# Mutating an antibody Fv against a Nitrospira HEAT repeat protein

The target is a HEAT repeat domain-containing protein from unclassified Nitrospira, possibly one domain of it: MVLPLLAKLQDSKTDWIVLTEVAWALGKIPDKRSIQPLYDLDKKLQAIRDPDSAMLKRLKEAVFWAIKQCDTWDQFR

The starting Fv, numbered sequentially along each chain: VH: EVQLQESGPSLVKPSQTLSLTCSVTGDSIKGRGMSWIRKFPGNKLEYMGYITRSGRTAYHPSLKSRISITRDTSKNQYYLQLNSVTTEDTATYYCASGITFVWGAGTTVTVSS VL: DIVLTQSPATLSVTPGDSVSLSCRASQSVFGGLHWYQQKSHESPRLLIKYESERASGIPSRFSGSGSGTDFTLSINSVETEDFGMYFCQQDSGVTLTFGGGTKLEIK

In silico complex, binder last:
Amino acid sequence: MVLPLLAKLQDSKTDWIVLTEVAWALGKIPDKRSIQPLYDLDKKLQAIRDPDSAMLKRLKEAVFWAIKQCDTWDQFR
Amino acid sequence: EVQLQESGPSLVKPSQTLSLTCSVTGDSIKGRGMSWIRKFPGNKLEYMGYITRSGRTAYHPSLKSRISITRDTSKNQYYLQLNSVTTEDTATYYCASGITFVWGAGTTVTVSS
Amino acid sequence: DIVLTQSPATLSVTPGDSVSLSCRASQSVFGGLHWYQQKSHESPRLLIKYESERASGIPSRFSGSGSGTDFTLSINSVETEDFGMYFCQQDSGVTLTFGGGTKLEIK
Repeated sequence: MVLPLLAKLQDSKTDWIVLTEVAWALGKIPDKRSIQPLYDLDKKLQAIRDPDSAMLKRLKEAVFWAIKQCDTWDQFR
Repeated sequence: EVQLQESGPSLVKPSQTLSLTCSVTGDSIKGRGMSWIRKFPGNKLEYMGYITRSGRTAYHPSLKSRISITRDTSKNQYYLQLNSVTTEDTATYYCASGITFVWGAGTTVTVSS
Repeated sequence: DIVLTQSPATLSVTPGDSVSLSCRASQSVFGGLHWYQQKSHESPRLLIKYESERASGIPSRFSGSGSGTDFTLSINSVETEDFGMYFCQQDSGVTLTFGGGTKLEIK
């Protein structure tokens, strides 16, 4: 269900490991409602400067992957 | 159906900027994400970058200092600029819609003095 | 970056043979592993998406399998139209990578 996942994505208390899993899940069920929340998170993550954080890198990758899936949601049906 | 066509110069001199256009036809779909990919002599494929539906770009790290991907959604066109080219940039350049499932015809660019 | 290693680099076969093409990833692939065919003077054509799902219009002699780091494209009874290059591709989020390709050629 997209709405429970979006609630988790937008909750400021959700840790980065859970956010990573939520981002992957949202990309696997692409939905236009996910587009803006994912962009908002992507913008926040780009502002974080921590080049040595593998956790941050994985989260950034998951979020951008999900954005790309949702960019083409209607091409999937 | 959706068709993608790359256009631009076939010959560019070293140190110049390579500029290519990807035109989308056959569907009035606008604002979609687009990838640029190139194939070197020897059949090696390299992903260059992506522009999202909203205009956010992401580039391959090896190209980040030289590449720019832009678009004009009113013209249904996407653009690639690659600065300071060398002979190593000789390749066939493709645009690809979505997550690379639909590819353009490709345009071959030779970088030579 | 996730490195995709395809083997063999060249596969020489007679039409009617069945073949398997290998793609091995340096790390687990999470965003999907896709296979493309590229014949001479043509753009790449999607064959298999997300490890095993045939793209629209692709003959059933093409199949994909694998997960994690080891992936296979199988061609059952190669036809003359199948000769050309085959590439695997993965999406790790920000960047995509392609394998080095396998050339399928007539023996």

All structures and binding changes here are computed predictions, not experimental observations.

## CDR-H2 and the light-chain loops

Round 1 pairs H:Thr52Ile with L:Ser92Tyr (H: and L: mark the binder's heavy and light chains; target residues are unprefixed). Predicted affinity is badly compromised. H:Ile52 adds Ile67 to its Tyr39 and Phe64 contacts, and L:Tyr92 reaches Trp24. However, the Fv shifts, losing hydrogen bonds to Asp71 and the contact between L:Phe30 and Trp24. The added bulk probably disturbs the fit.

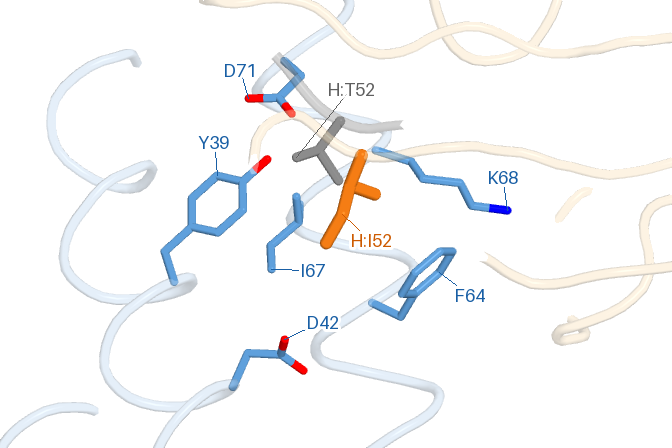
H:Thr52Ile near Tyr39, Phe64 and Ile67, with the old side chain gray, the new one orange and target residues blue. These views use one predicted model apiece and draw its polar contacts as dashes; the discussion ignores those that don't recur across predictions.

Round 2 tries H:Tyr50Thr and L:Tyr50Gln, and computed binding hardly changes. H:Tyr50 lies against Phe64 and Lys68 and hydrogen-bonds to Asp71, whereas threonine only grazes Lys68. L:Gln50 drops the tyrosine's bond to Gln69. The contacts don't explain why these losses are tolerated.

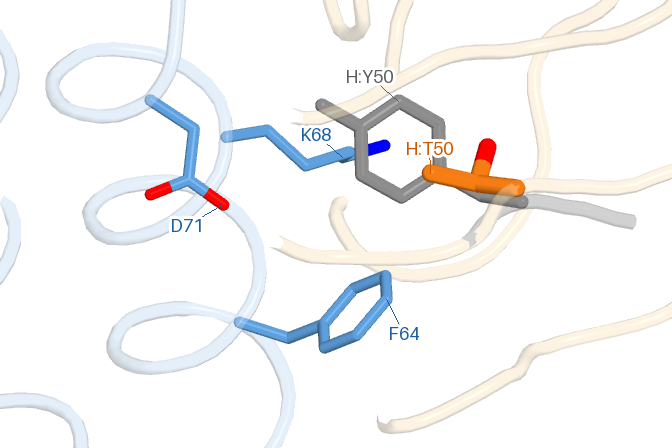
H:Tyr50Thr beside Phe64, Lys68 and Asp71.

In round 3, H:Ser54Thr with L:Gly93Asp is a predicted loss for binding. H:Thr54 still meets Tyr39, but L:Asp93 loses glycine's backbone hydrogen bond to Lys68 and the Fv moves. Glycine may allow a loop shape that other residues resist.

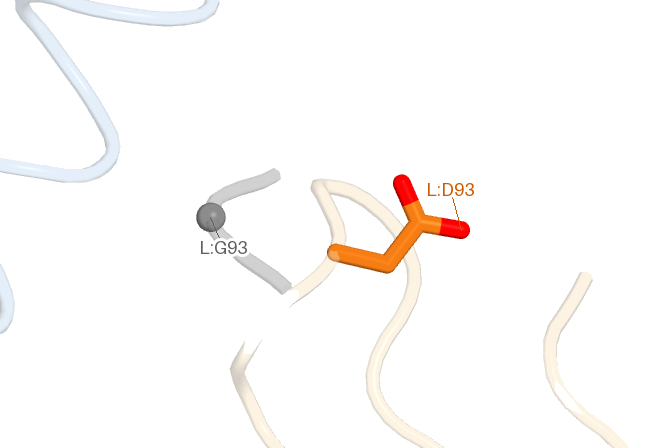
L:Gly93Asp, with the old binder overlaid on the new pose and no target residue near enough to draw.

For round 4, H:Arg53Asn plus L:Val94Thr, the modelled call is no change. H:Asn53 gives up Ile35 but keeps the backbone hydrogen bond with Asp71, suggesting that arginine's reach is dispensable. L:Thr94 touches Phe64 instead of Glu61.

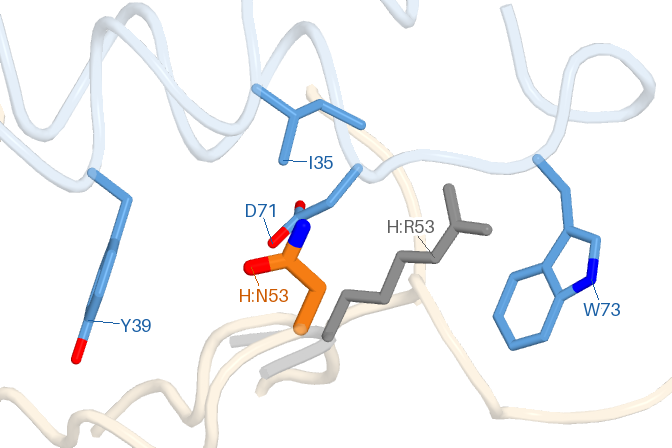
H:Arg53Asn among Ile35, Tyr39, Asp71 and Trp73.

Round 5 brings L:Phe30Ile and L:Ser92Thr, and expected affinity comes out even with the incumbent, still the starting Fv. Isoleucine takes over the Trp24 contact, so a nonaromatic hydrophobe seems adequate. L:Thr92, like serine, only brushes Glu61.

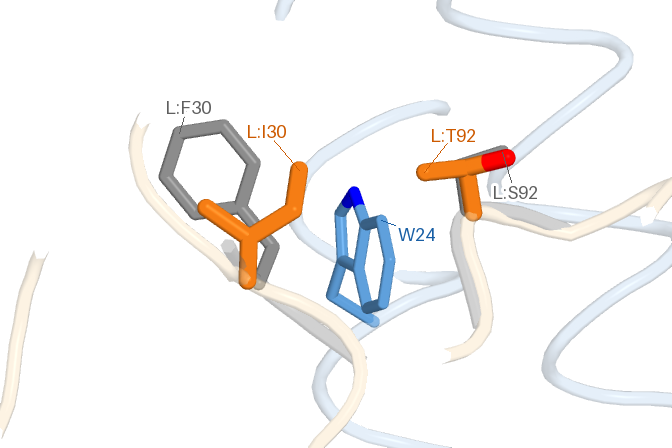
L:Phe30Ile and L:Ser92Thr with Trp24.

## Around Asp42, Trp65 and Lys68

Round 6 combines H:Arg56Glu and L:Gly93Ser. The predicted verdict is a severely impaired binder. The Fv cannot be placed reliably, so the new contacts are unknown. H:Arg56 normally forms a salt bridge with Asp42 and rests against Gln46 and Phe64. Glutamate plausibly repels Asp42, while serine may upset the backbone bond to Lys68.

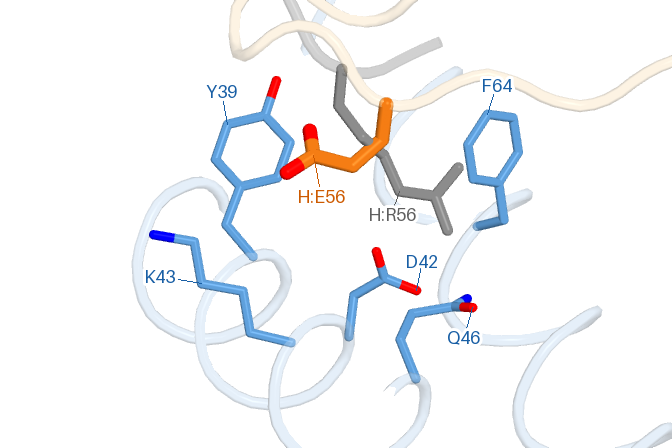
H:Arg56Glu near Asp42, Gln46 and Phe64.

With H:Gly98Ser and L:Asp91Trp in round 7, predicted affinity falls steeply. Again no trustworthy binding geometry emerges. H:Gly98 has little contact to lose, but L:Asp91 sits against Trp65 and pairs with the charge of Lys68. A bulky, neutral indole cannot replace that salt bridge.

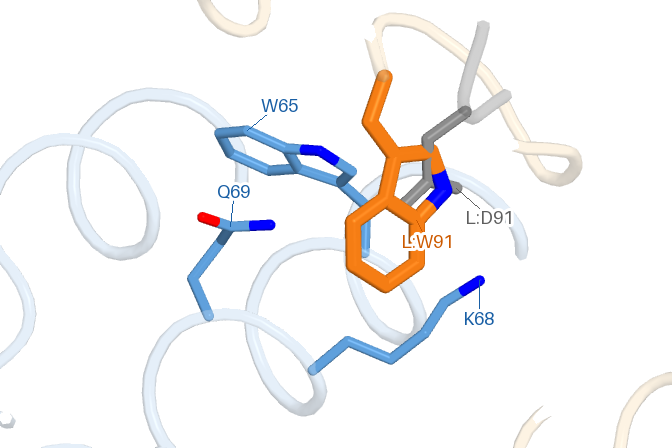
L:Asp91Trp beside Trp65, Lys68 and Gln69.

Round 8 tests L:Gly31Ser and L:Asp91Ala, and the computed change is a large decrease in binding. L:Ser31 loses glycine's backbone bond to Trp65. L:Ala91 makes backbone bonds to Trp65 and Gln69 in a shifted pose, which apparently cannot make up for the missing salt bridge and other lost contacts.

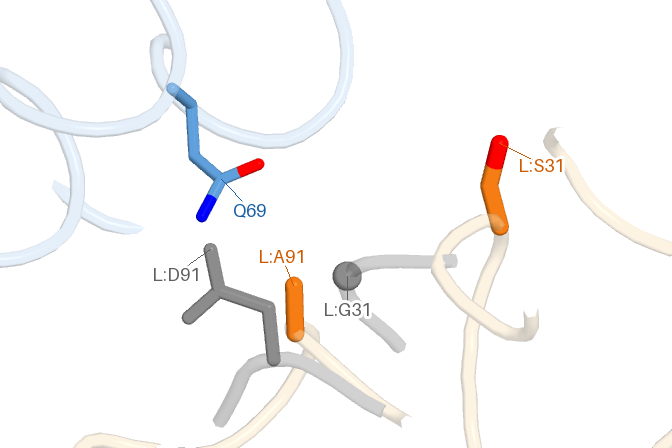
L:Asp91Ala and L:Gly31Ser near Gln69, with the old binder overlaid on the new pose.

In round 9, L:Gly93Tyr with L:Val94Trp is a large predicted loss. L:Trp94 covers Glu61 and Phe64 and picks up the backbone bond to Lys68 that L:Tyr93 drops. Yet the bridge from L:Asp91 to Lys68 breaks, perhaps because two adjacent aromatics crowd the loop.

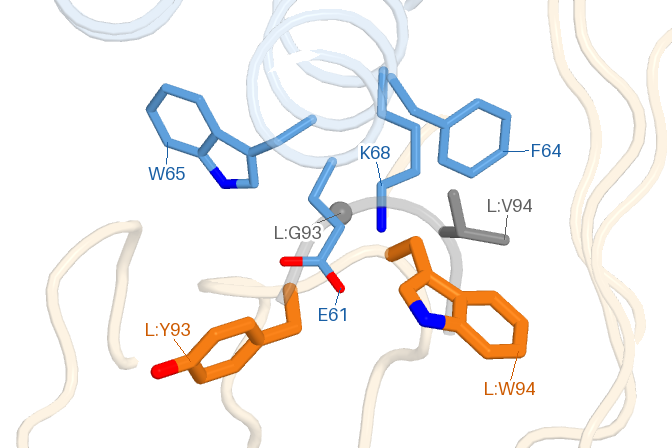
L:Val94Trp and L:Gly93Tyr with Glu61, Phe64, Trp65 and Lys68.

For round 10, H:Tyr50Trp plus H:Arg56Gln, the modelled call is a loss. H:Trp50 keeps Phe64 and Lys68 but lacks the hydrogen bond to Asp71. H:Gln56 reduces the Asp42 salt bridge to a neutral hydrogen bond and leaves Gln46 and Phe64. Either mutation could be responsible.

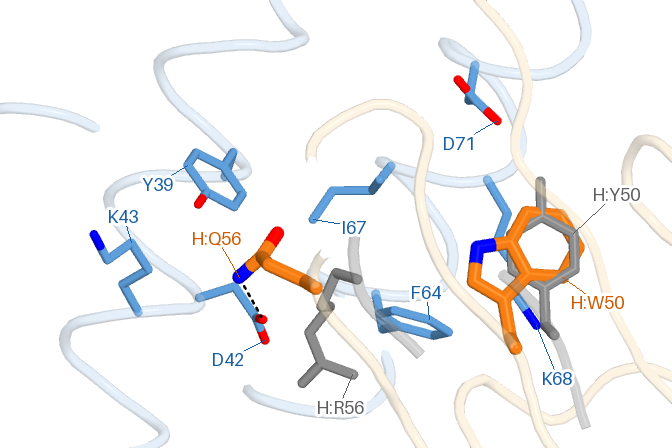
H:Arg56Gln and H:Tyr50Trp near Asp42, Phe64, Lys68 and Asp71.

Round 11 introduces H:Arg56Tyr and L:Val94Phe, and expected affinity comes out level with the incumbent. H:Tyr56 hydrogen-bonds to Asp42 and lies against Tyr39 and Phe64, while L:Phe94 spreads beyond Glu61 to Lys60 and Phe64. Tyrosine may stand in for arginine, or the wider light-chain contact may offset a cost.

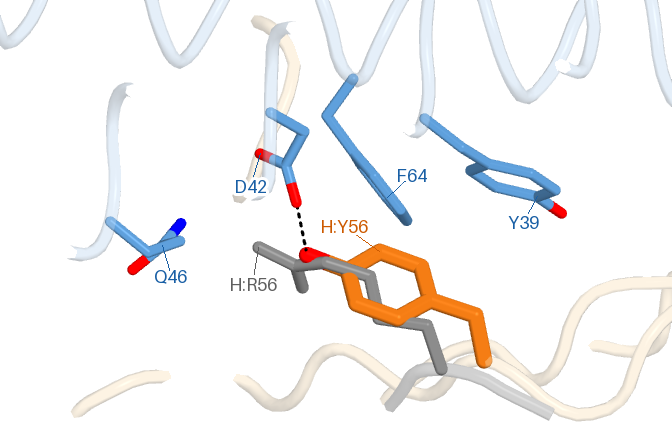
H:Arg56Tyr among Tyr39, Asp42, Gln46 and Phe64.

Round 12 pairs H:Phe101Pro with L:Asp91Thr. The predicted verdict is an impaired binder. Neither H:Phe101 nor its replacement holds a stable target contact, although proline could reshape CDR-H3. L:Thr91, like alanine, trades the Lys68 salt bridge for backbone bonds, again suggesting that the charge matters.

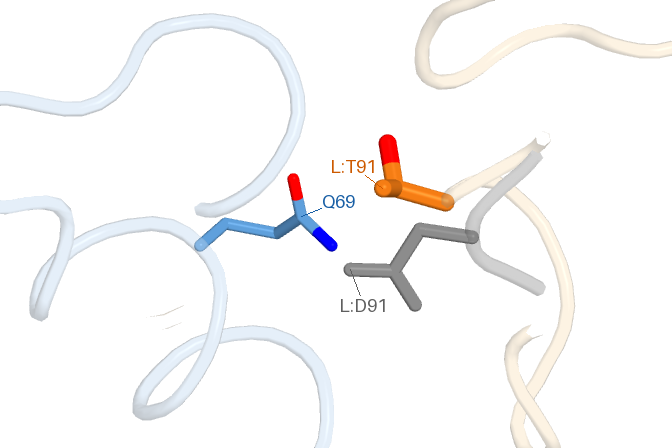
L:Asp91Thr near Gln69, with the old binder overlaid on the new pose.

Round 13 combines H:Arg56Gln and L:Gly31Ser, and predicted affinity is compromised. This time glutamine makes no lasting contact, forfeiting Asp42, Gln46 and Phe64. L:Ser31 touches Trp24 and Trp65 but lacks the backbone bond, and L:Phe30 comes off Trp24. The starting Fv remains the incumbent.

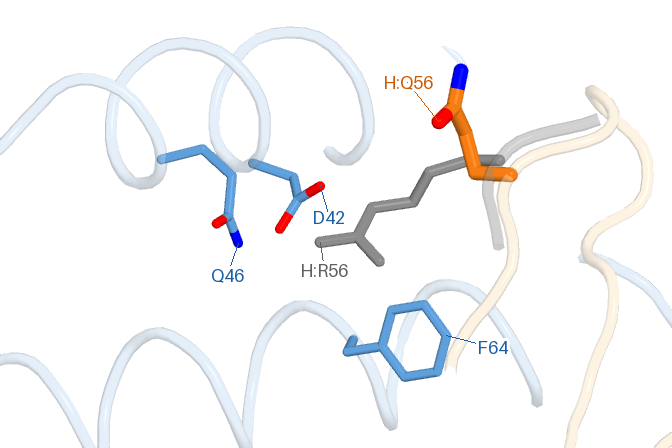
H:Arg56Gln with Asp42, Gln46 and Phe64.

## The heavy-chain loops and the Phe64 patch

Round 14 tries H:Arg32Gly and L:Val94Leu, and computed binding increases. Where valine meets only Glu61, leucine also reaches Lys60 and Phe64, plausibly covering nonpolar surface without an aromatic ring's bulk. H:Gly32 surrenders a salt bridge to Asp74, and whether that helps or is merely tolerated is unresolved. Both mutations carry forward.

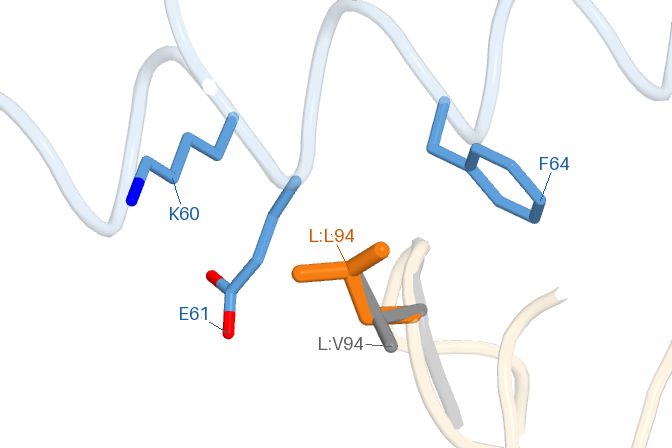
L:Val94Leu beside Lys60, Glu61 and Phe64.

In round 15, adding H:Ser54Arg and H:Gly98His to the new incumbent is a predicted gain. H:Arg54 stays against Tyr39, exchanging a backbone bond there for a hydrogen bond to Gln36. H:His98 rests on Lys68 and hydrogen-bonds to Gln69, where glycine makes no stable contact. Both longer side chains reach new polar partners, so either may contribute, and both are kept.

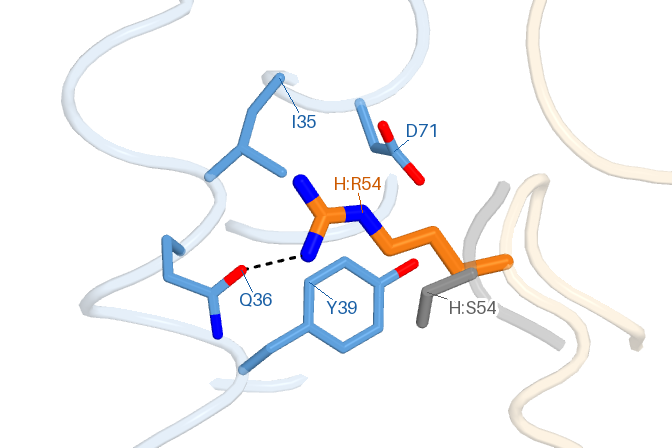
H:Ser54Arg near Ile35, Gln36, Tyr39 and Asp71.

## The whole interface

The best design carries H:Arg32Gly, H:Ser54Arg, H:Gly98His and L:Val94Leu, and is predicted to bind far better than the start, with a confidently modelled interface.

Its sequence: VH: EVQLQESGPSLVKPSQTLSLTCSVTGDSIKGGGMSWIRKFPGNKLEYMGYITRRGRTAYHPSLKSRISITRDTSKNQYYLQLNSVTTEDTATYYCASHITFVWGAGTTVTVSS VL: DIVLTQSPATLSVTPGDSVSLSCRASQSVFGGLHWYQQKSHESPRLLIKYESERASGIPSRFSGSGSGTDFTLSINSVETEDFGMYFCQQDSGLTLTFGGGTKLEIK

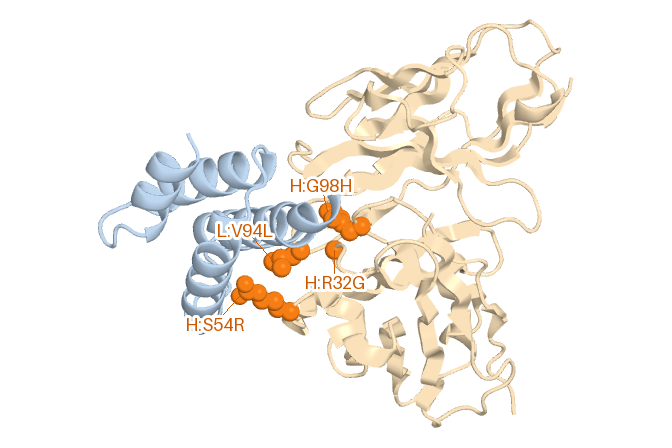
The final complex, with the target pale blue, the binder pale orange and the mutated side chains as orange spheres.

Mutations always come in pairs here, so preferences at single positions are inferences. The predictions favor an acid at L:91 facing Lys68, glycine at L:93, and a residue at H:56 that both bonds to Asp42 and covers Phe64, meaning arginine or possibly tyrosine. They also favor a medium hydrophobe at L:94, alongside glycine at H:32, and hydrogen-bonding side chains at H:54 and H:98 long enough to reach Gln36 and Gln69.

They disfavor neutralizing L:Asp91, putting glutamate or glutamine at H:56, and crowding L:91 through L:93 with aromatics. Glycine also looks safer than serine at L:31, although its bond to Trp65 disappears in round 11 at no net predicted cost.